Mutating a nanobody against an actinomycete N-acetyltransferase

The target is an N-acetyltransferase from Actinomycetes, with the sequence: MIADVSEVTLRPVDDGNRAAVVALDVTPAQQNYVAGVADSIDDALRYPEAMPWYRAIYAGDDPVGFVMISDNIPPGDQTLLGPYFLWRLLVDARHQGRGHGRAALNLVLNYLRTRPGCTELLTSVVPGEISSPLGFYLHLGFQDTGRYFDGERVLRLPLNG

The starting nanobody, numbered sequentially along its chain, is: EVQLVESGGGLVQPGGSLRLSCAASGVTYLRNLLGWFRQAPGKGREFVATHRNTMTSRRTNYADSVKGRFTISRDNAGNSVYLQMNSLRAEDTAVYYCLFGILTADDTDDKYKYWGQGTQVTVSS

In silico complex, binder last:
Amino acid sequence: MIADVSEVTLRPVDDGNRAAVVALDVTPAQQNYVAGVADSIDDALRYPEAMPWYRAIYAGDDPVGFVMISDNIPPGDQTLLGPYFLWRLLVDARHQGRGHGRAALNLVLNYLRTRPGCTELLTSVVPGEISSPLGFYLHLGFQDTGRYFDGERVLRLPLNG
Amino acid sequence: EVQLVESGGGLVQPGGSLRLSCAASGVTYLRNLLGWFRQAPGKGREFVATHRNTMTSRRTNYADSVKGRFTISRDNAGNSVYLQMNSLRAEDTAVYYCLFGILTADDTDDKYKYWGQGTQVTVSS
Repeated sequence: MIADVSEVTLRPVDDGNRAAVVALDVTPAQQNYVAGVADSIDDALRYPEAMPWYRAIYAGDDPVGFVMISDNIPPGDQTLLGPYFLWRLLVDARHQGRGHGRAALNLVLNYLRTRPGCTELLTSVVPGEISSPLGFYLHLGFQDTGRYFDGERVLRLPLNG
Repeated sequence: EVQLVESGGGLVQPGGSLRLSCAASGVTYLRNLLGWFRQAPGKGREFVATHRNTMTSRRTNYADSVKGRFTISRDNAGNSVYLQMNSLRAEDTAVYYCLFGILTADDTDDKYKYWGQGTQVTVSS
């Protein structure tokens, strides 16, 4: 293991770290298909019905990424995929390949084990894109469901419990 | 109720530029599509460009006839969509309509489409 996964934590985004967290960036190819941190926080403010929950990912004292999920979307909204959906798992381009995404996801799964009725975390990916996160999510243990949602392939990550 | 107001149309010479705007109000849906269609006299409405907002991605799509000349953009704060039209040609002459679409879980339901009143673009010497 190149990275020490015991050093990864999830922290709230607050006035003290917002500028550093918003400055985190994916590769240029990914920017067309993955919303950045500023856009993600704006979406959270604009769409409270999606039950957004987000954190900065830290390695030691360094912000290295951002994670956002939907946390327990109420049933009945046909425009949302949930009740537990991964919106963003973003690791800064300068810190990729060091296990930070996997460590952050494991921390999110620990949180989800406390949530009502949570048996799985869903996400979706644009099929056929070169910079698609599909390979990354499959490597992290997501399974292809064979379903589509708004032209995107739906993946699931079962909780072990 | 969703309301769409287009602006920015006008008369321009070939090779010129125009910027169309569409202000959408009453929009509260995360998953949506904003875009532009156009209709020349005697023809049906044709696709120009869209910006699709989903839970995980933001995607643009363009008709082949406008790729490289037109750029769609979107103001996240105001639900406005813009079409920057460069290198205009006579065949771009049309009424340009703003479209707002509410996207549903099965991705096949088109019943929640809203159209603006249109703005005239005329490209002529």

All structures and binding effects here are predicted by computation, and none is measured in an experiment.

The first mutant has glutamine in place of Ala105, in the nanobody's CDR3. The alanine rests against the target's Phe149 and makes a backbone-to-backbone hydrogen bond with its Gln78. Predicted binding is about the same. Glutamine keeps the Phe149 contact but loses the hydrogen bond, and its extra length seems to add nothing useful. The starting design remains the template, the best design so far, on which the next mutation is made.

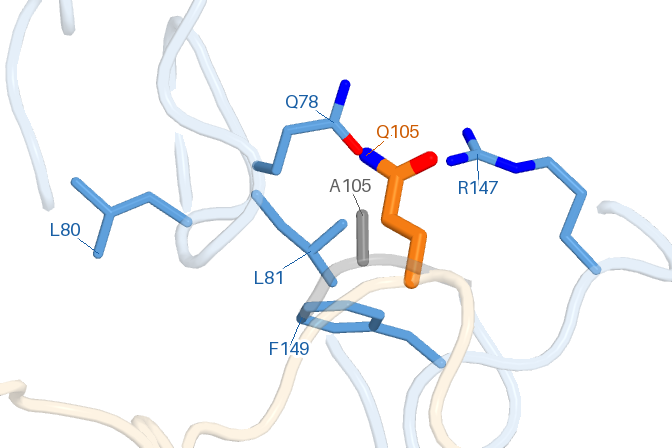
Glutamine in place of Ala105 near the target's Gln78 and Phe149, with the old side chain gray, the new one orange and target residues blue. The close-ups each come from a single predicted structure, whose polar contacts are dashed; a bond that most other predictions lack is treated as absent in the text.

Next comes serine in place of Met55, in CDR2. The methionine lies among the target's Leu80, Leu81, Phe85 and Trp87, and its backbone hydrogen-bonds to the target's Arg88. This mutant is expected to be a weaker binder and is set aside. Its position on the target cannot be modelled reliably, so there are no new contacts to interpret. Serine is probably too small and polar to fill this hydrophobic pocket.

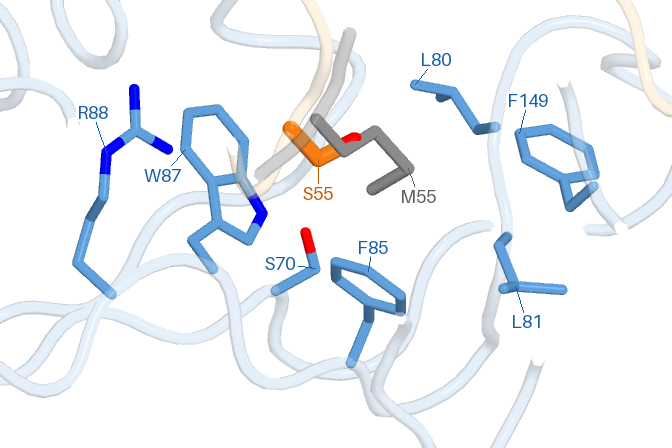
Serine in place of Met55, with the target's Leu80, Leu81, Phe85 and Trp87.

In CDR1, tryptophan goes in place of Thr28, which only grazes the target's Tyr47 and Glu49. The calculation shows no real preference, and the template stays. The indole ring lies against the target's Arg46, but a contact at the rim of the interface may bury too little surface to matter.

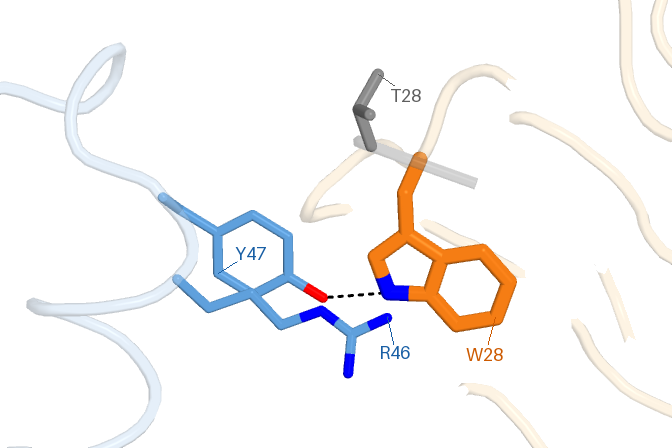
Tryptophan in place of Thr28, with the target's Arg46 and Tyr47.

Back in CDR2, serine in place of Thr56 removes a methyl group from a residue that touches the target's Phe85 and hydrogen-bonds to its Glu152. Affinity is expected to change little, so threonine stays. Serine keeps both contacts and adds hydrogen bonds to the backbone and side chain of the target's Ser124, while the binder's Thr54 settles against Glu152. New hydrogen bonds need not bring a net gain, since polar groups give up bonds to water to form them.

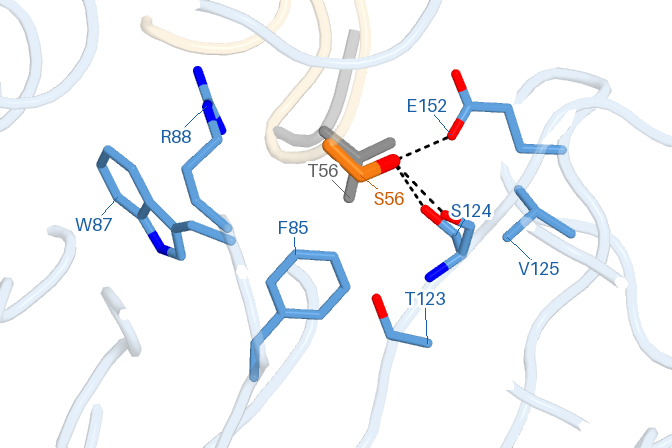
Serine in place of Thr56, with the target's Phe85, Ser124 and Glu152.

Tyrosine in place of Arg58 removes a positive charge from CDR2. The arginine forms salt bridges with the target's Asp39 and Asp43, but also sits near the like charge of its Arg88. The mutant is predicted to bind about as tightly as the template and is not kept. Tyrosine hydrogen-bonds to Asp43 and leans on the target's Ala35. These contacts, with relief from the repulsion, plausibly offset the lost salt bridges.

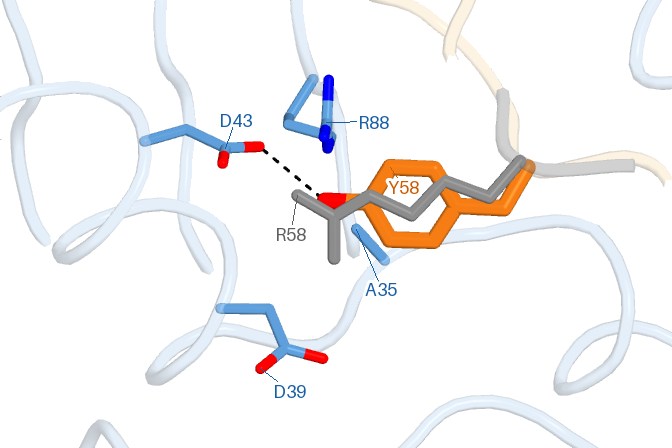
Tyrosine in place of Arg58, with the target's Ala35, Asp39, Asp43 and Arg88.

The neighboring CDR2 mutation is tryptophan in place of Ser57, whose hydroxyl hydrogen-bonds to the target's Glu152. Predicted binding is essentially unchanged, as is the template. The ring reaches the target's Tyr33 and Val126, but the serine's bond goes, and the binder's Arg59 trades its Val126 contact for a salt bridge with the target's Glu129. Gains and losses appear to cancel.

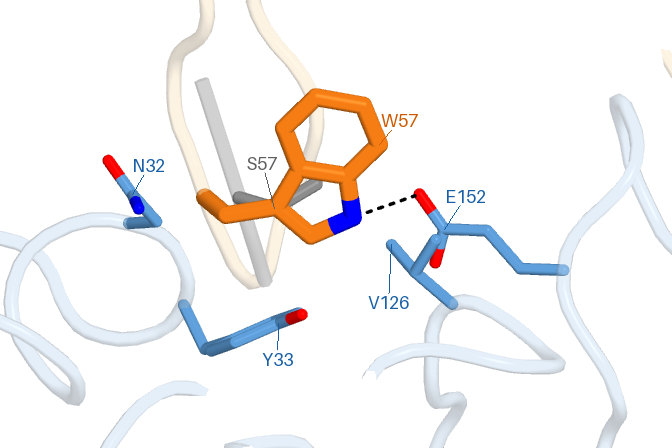
Tryptophan in place of Ser57, with the target's Tyr33, Val126 and Glu152.

Leucine in place of Met55 puts another hydrophobic side chain of similar size where methionine meets the target's Leu80, Leu81, Phe85 and Trp87. The calculation disfavors it, and methionine stays. As with serine, no trustworthy binding arrangement emerges. Hydrophobicity alone seems insufficient: the pocket may need the reach and flexibility of methionine's unbranched chain.

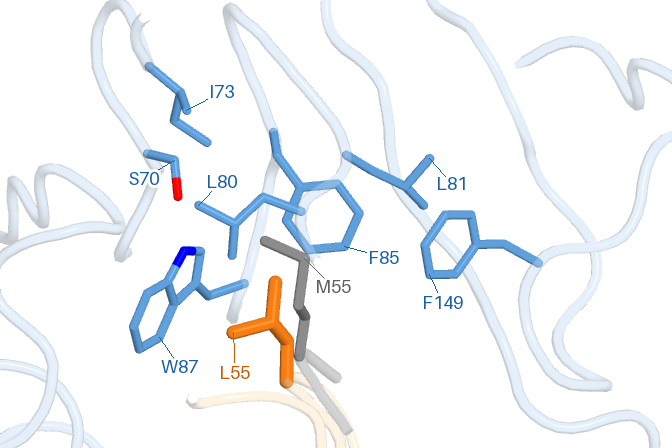
Leucine in place of Met55, with the target's Leu80, Leu81, Phe85 and Trp87.

Valine in place of Thr56 keeps the shape of the side chain touching the target's Phe85, but swaps the hydroxyl that bonds to its Glu152 for a methyl group. This mutant is predicted to bind much more tightly and becomes the template. Valine sits against Phe85 and the target's Ser124. Elsewhere in the binder, Arg31 gains a salt bridge to Glu152 and Thr54 moves against it, while Ser57 loses its bond to Glu152 and Met55 slips off the target's Leu80 and Leu81. Since serine's extra hydrogen bonds gained nothing, the likely lesson is that this spot beside an aromatic ring prefers a nonpolar group.

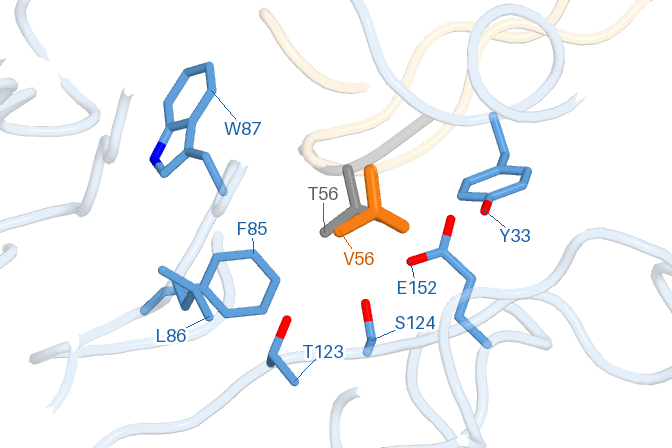
Valine in place of Thr56, with the target's Phe85, Ser124 and Glu152.

On the Val56 template, isoleucine goes in place of Ala105. The alanine still touches the target's Phe149, but its backbone now pairs with that of the target's Asp150. The mutation is expected to reduce affinity and is dropped. Isoleucine contacts Phe149 and the target's Gln78, and the backbone bond switches to Gln78. The binder's Met55 also regains the target's Leu80 and Leu81, so lack of contact is not the problem. A larger hydrophobic group may sit less comfortably in this part of the loop.

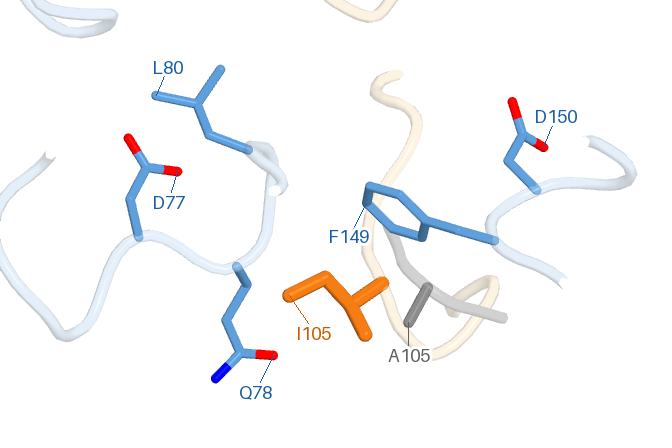
Isoleucine in place of Ala105, with the target's Gln78, Phe149 and Asp150.

The next mutant has tyrosine in place of Ser57, which in this template only brushes the target's Tyr33, Val126 and Glu152. Predicted binding is weaker, so serine stays. Tyrosine presses against all three, while the binder's Val56 loses touch with the target's Ser124. Tryptophan was tolerated beside Thr56, so a large ring may fit less well beside Val56, although the ring and the template both differ between these mutants.

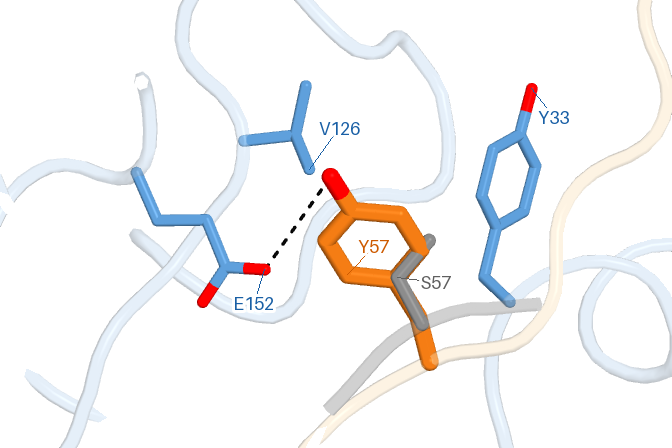
Tyrosine in place of Ser57, with the target's Tyr33, Val126 and Glu152.

In CDR3, glutamine goes in place of Leu103, which lies against the target's Asp150. The result is expected to be a much weaker binder and is discarded. Glutamine still touches Asp150, but the binder's Arg31, Val56 and Ala105 lose their links to the target's Glu152, Ser124 and Asp150, respectively, while a few contacts form elsewhere. These shifts do not clearly explain so large an effect. Leucine's nonpolar bulk may help hold CDR3 in its binding shape.

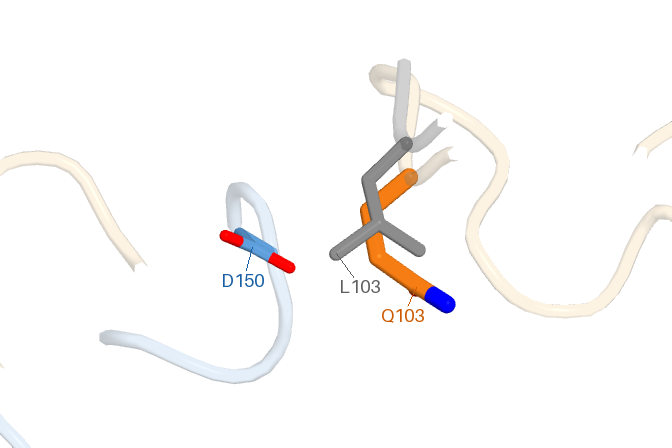
Glutamine in place of Leu103, with the target's Asp150.

Alanine in place of Arg58 trims away the side chain that bridges to the target's Asp39 and Asp43. This mutant is predicted to bind more weakly, and arginine is retained. Alanine makes no lasting contact with the target. Tyrosine, tolerated on the earlier template, still reached Asp43, which suggests that the position needs a long side chain able to bond to this acidic patch, whether or not it is charged.

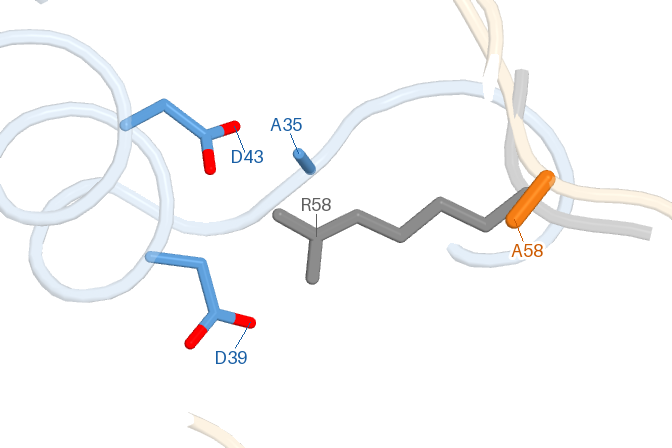
Alanine in place of Arg58, with the target's Asp39 and Asp43.

Valine in place of Ala105 adds two methyl groups to the residue that touches the target's Phe149 and pairs with the backbone of its Asp150. The mutant is disfavored by the calculation, leaving the template as it is. Like isoleucine, valine contacts Phe149 and the target's Gln78 and moves the backbone bond to Gln78. Both branch close to the backbone, which may constrain the loop.

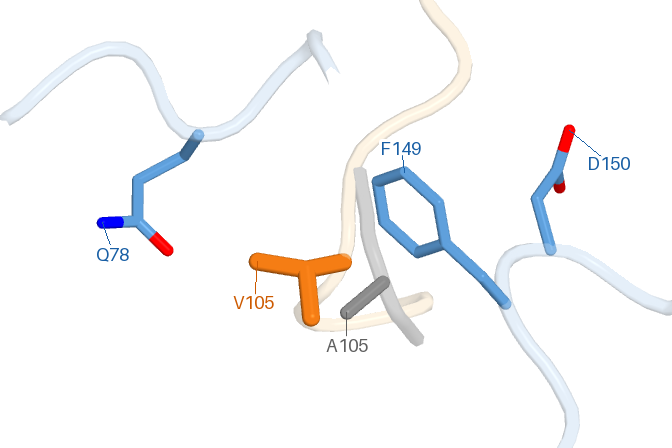
Valine in place of Ala105, with the target's Gln78, Phe149 and Asp150.

Methionine in place of Ala105 brings an unbranched chain to the same spot beside the target's Phe149 and Asp150. Predicted binding is weaker, and alanine stays. Methionine keeps the Phe149 contact but has no backbone bond to the target. Branching therefore cannot be the whole explanation. Added hydrophobic bulk seems unwelcome here, and even polar glutamine, on the earlier template, only broke even.

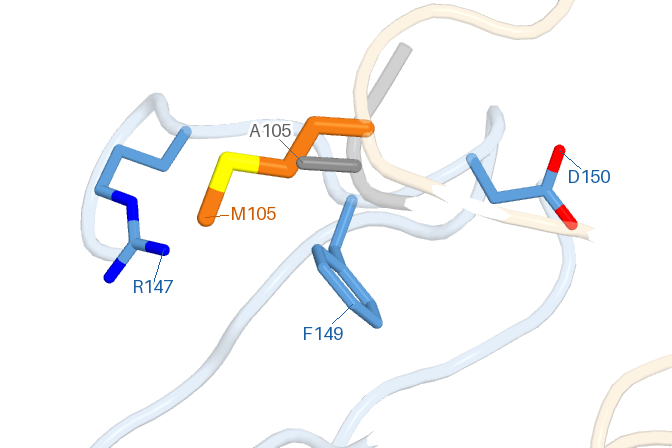
Methionine in place of Ala105, with the target's Phe149 and Asp150.

In CDR1, asparagine goes in place of Arg31, which lies against the target's Thr79 and Phe149 and forms salt bridges with its Asp150 and Glu152. The mutation is expected to enhance affinity, and this mutant, carrying Val56 and Asn31, becomes the template. Asparagine keeps the Phe149 contact and hydrogen-bonds to the backbone of Thr79. Within the binder, Tyr29 now reaches Thr79, Met55 regains the target's Leu81 and Ser57 bonds to Glu152 again, though Arg58 loses its bridge to the target's Asp39 and Ala105 its bond to Asp150. A short neutral amide may fit better than a long charged chain, especially as the binder's Arg52 and Arg59 already serve the same acidic region.

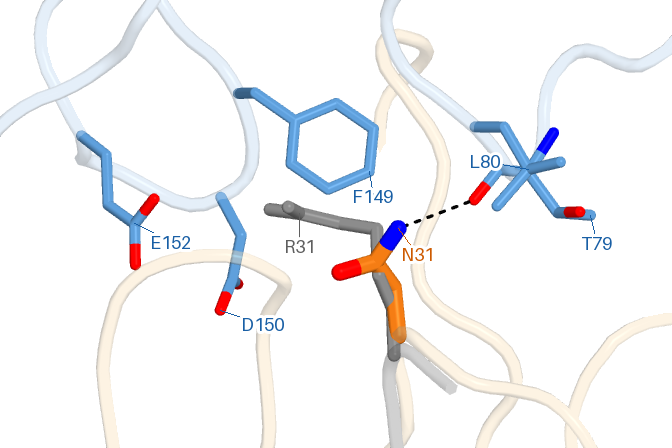
Asparagine in place of Arg31, with the target's Thr79, Phe149, Asp150 and Glu152.

Lysine in place of Asn53 changes a CDR2 residue that has no stable contact with the target. The calculation favors this mutant, and it becomes the template. Lysine forms a salt bridge with the target's Asp43. The binder's Val56, Asn76 and Thr104 lose contacts with the target's Ser124, Arg46 and Thr79, respectively, but pairing a previously idle position with an acidic residue apparently outweighs those losses.

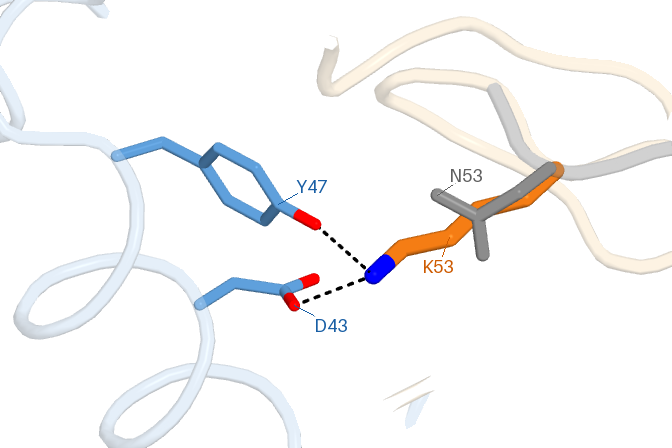
Lysine in place of Asn53, with the target's Asp43 and Tyr47.

The best design overall carries Asn31, Lys53 and Val56. It is expected to be a much stronger binder than the starting nanobody, and its interface is modelled with confidence. Its sequence is: EVQLVESGGGLVQPGGSLRLSCAASGVTYLNNLLGWFRQAPGKGREFVATHRKTMVSRRTNYADSVKGRFTISRDNAGNSVYLQMNSLRAEDTAVYYCLFGILTADDTDDKYKYWGQGTQVTVSS

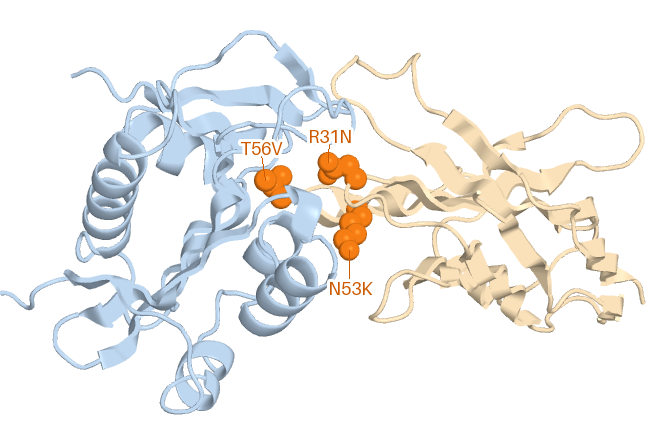
The final complex, with the target pale blue, the binder pale orange and the side chains that differ from the start shown as orange spheres.

The predictions favor a binder with well-fitted nonpolar side chains on the target's hydrophobic patch: methionine at 55 against Leu81, Phe85 and Trp87, and valine at 56 against Phe85. The binder's Leu30, never varied, covers the target's neighboring Tyr47, Leu80 and Trp87. Around the target's Phe149, they favor a short polar residue at binder position 31 that can bond to the backbone of Thr79, leucine at 103 and a small alanine at 105.

Positive charge is favored selectively. The target's Asp43 suits lysine at binder position 53 and a long, hydrogen-bonding side chain such as arginine at 58. Its Asp150 and Glu152 are met by the binder's Arg52, Thr54, Ser57 and Arg59, without needing arginine at 31. The calculations argue against serine or leucine at 55, a hydroxyl at 56, glutamine at 103, alanine at 58 and larger hydrophobic residues at 105. Aromatic rings at 28 or 57 add contacts without improving predicted affinity, and tyrosine at 57 reduces it.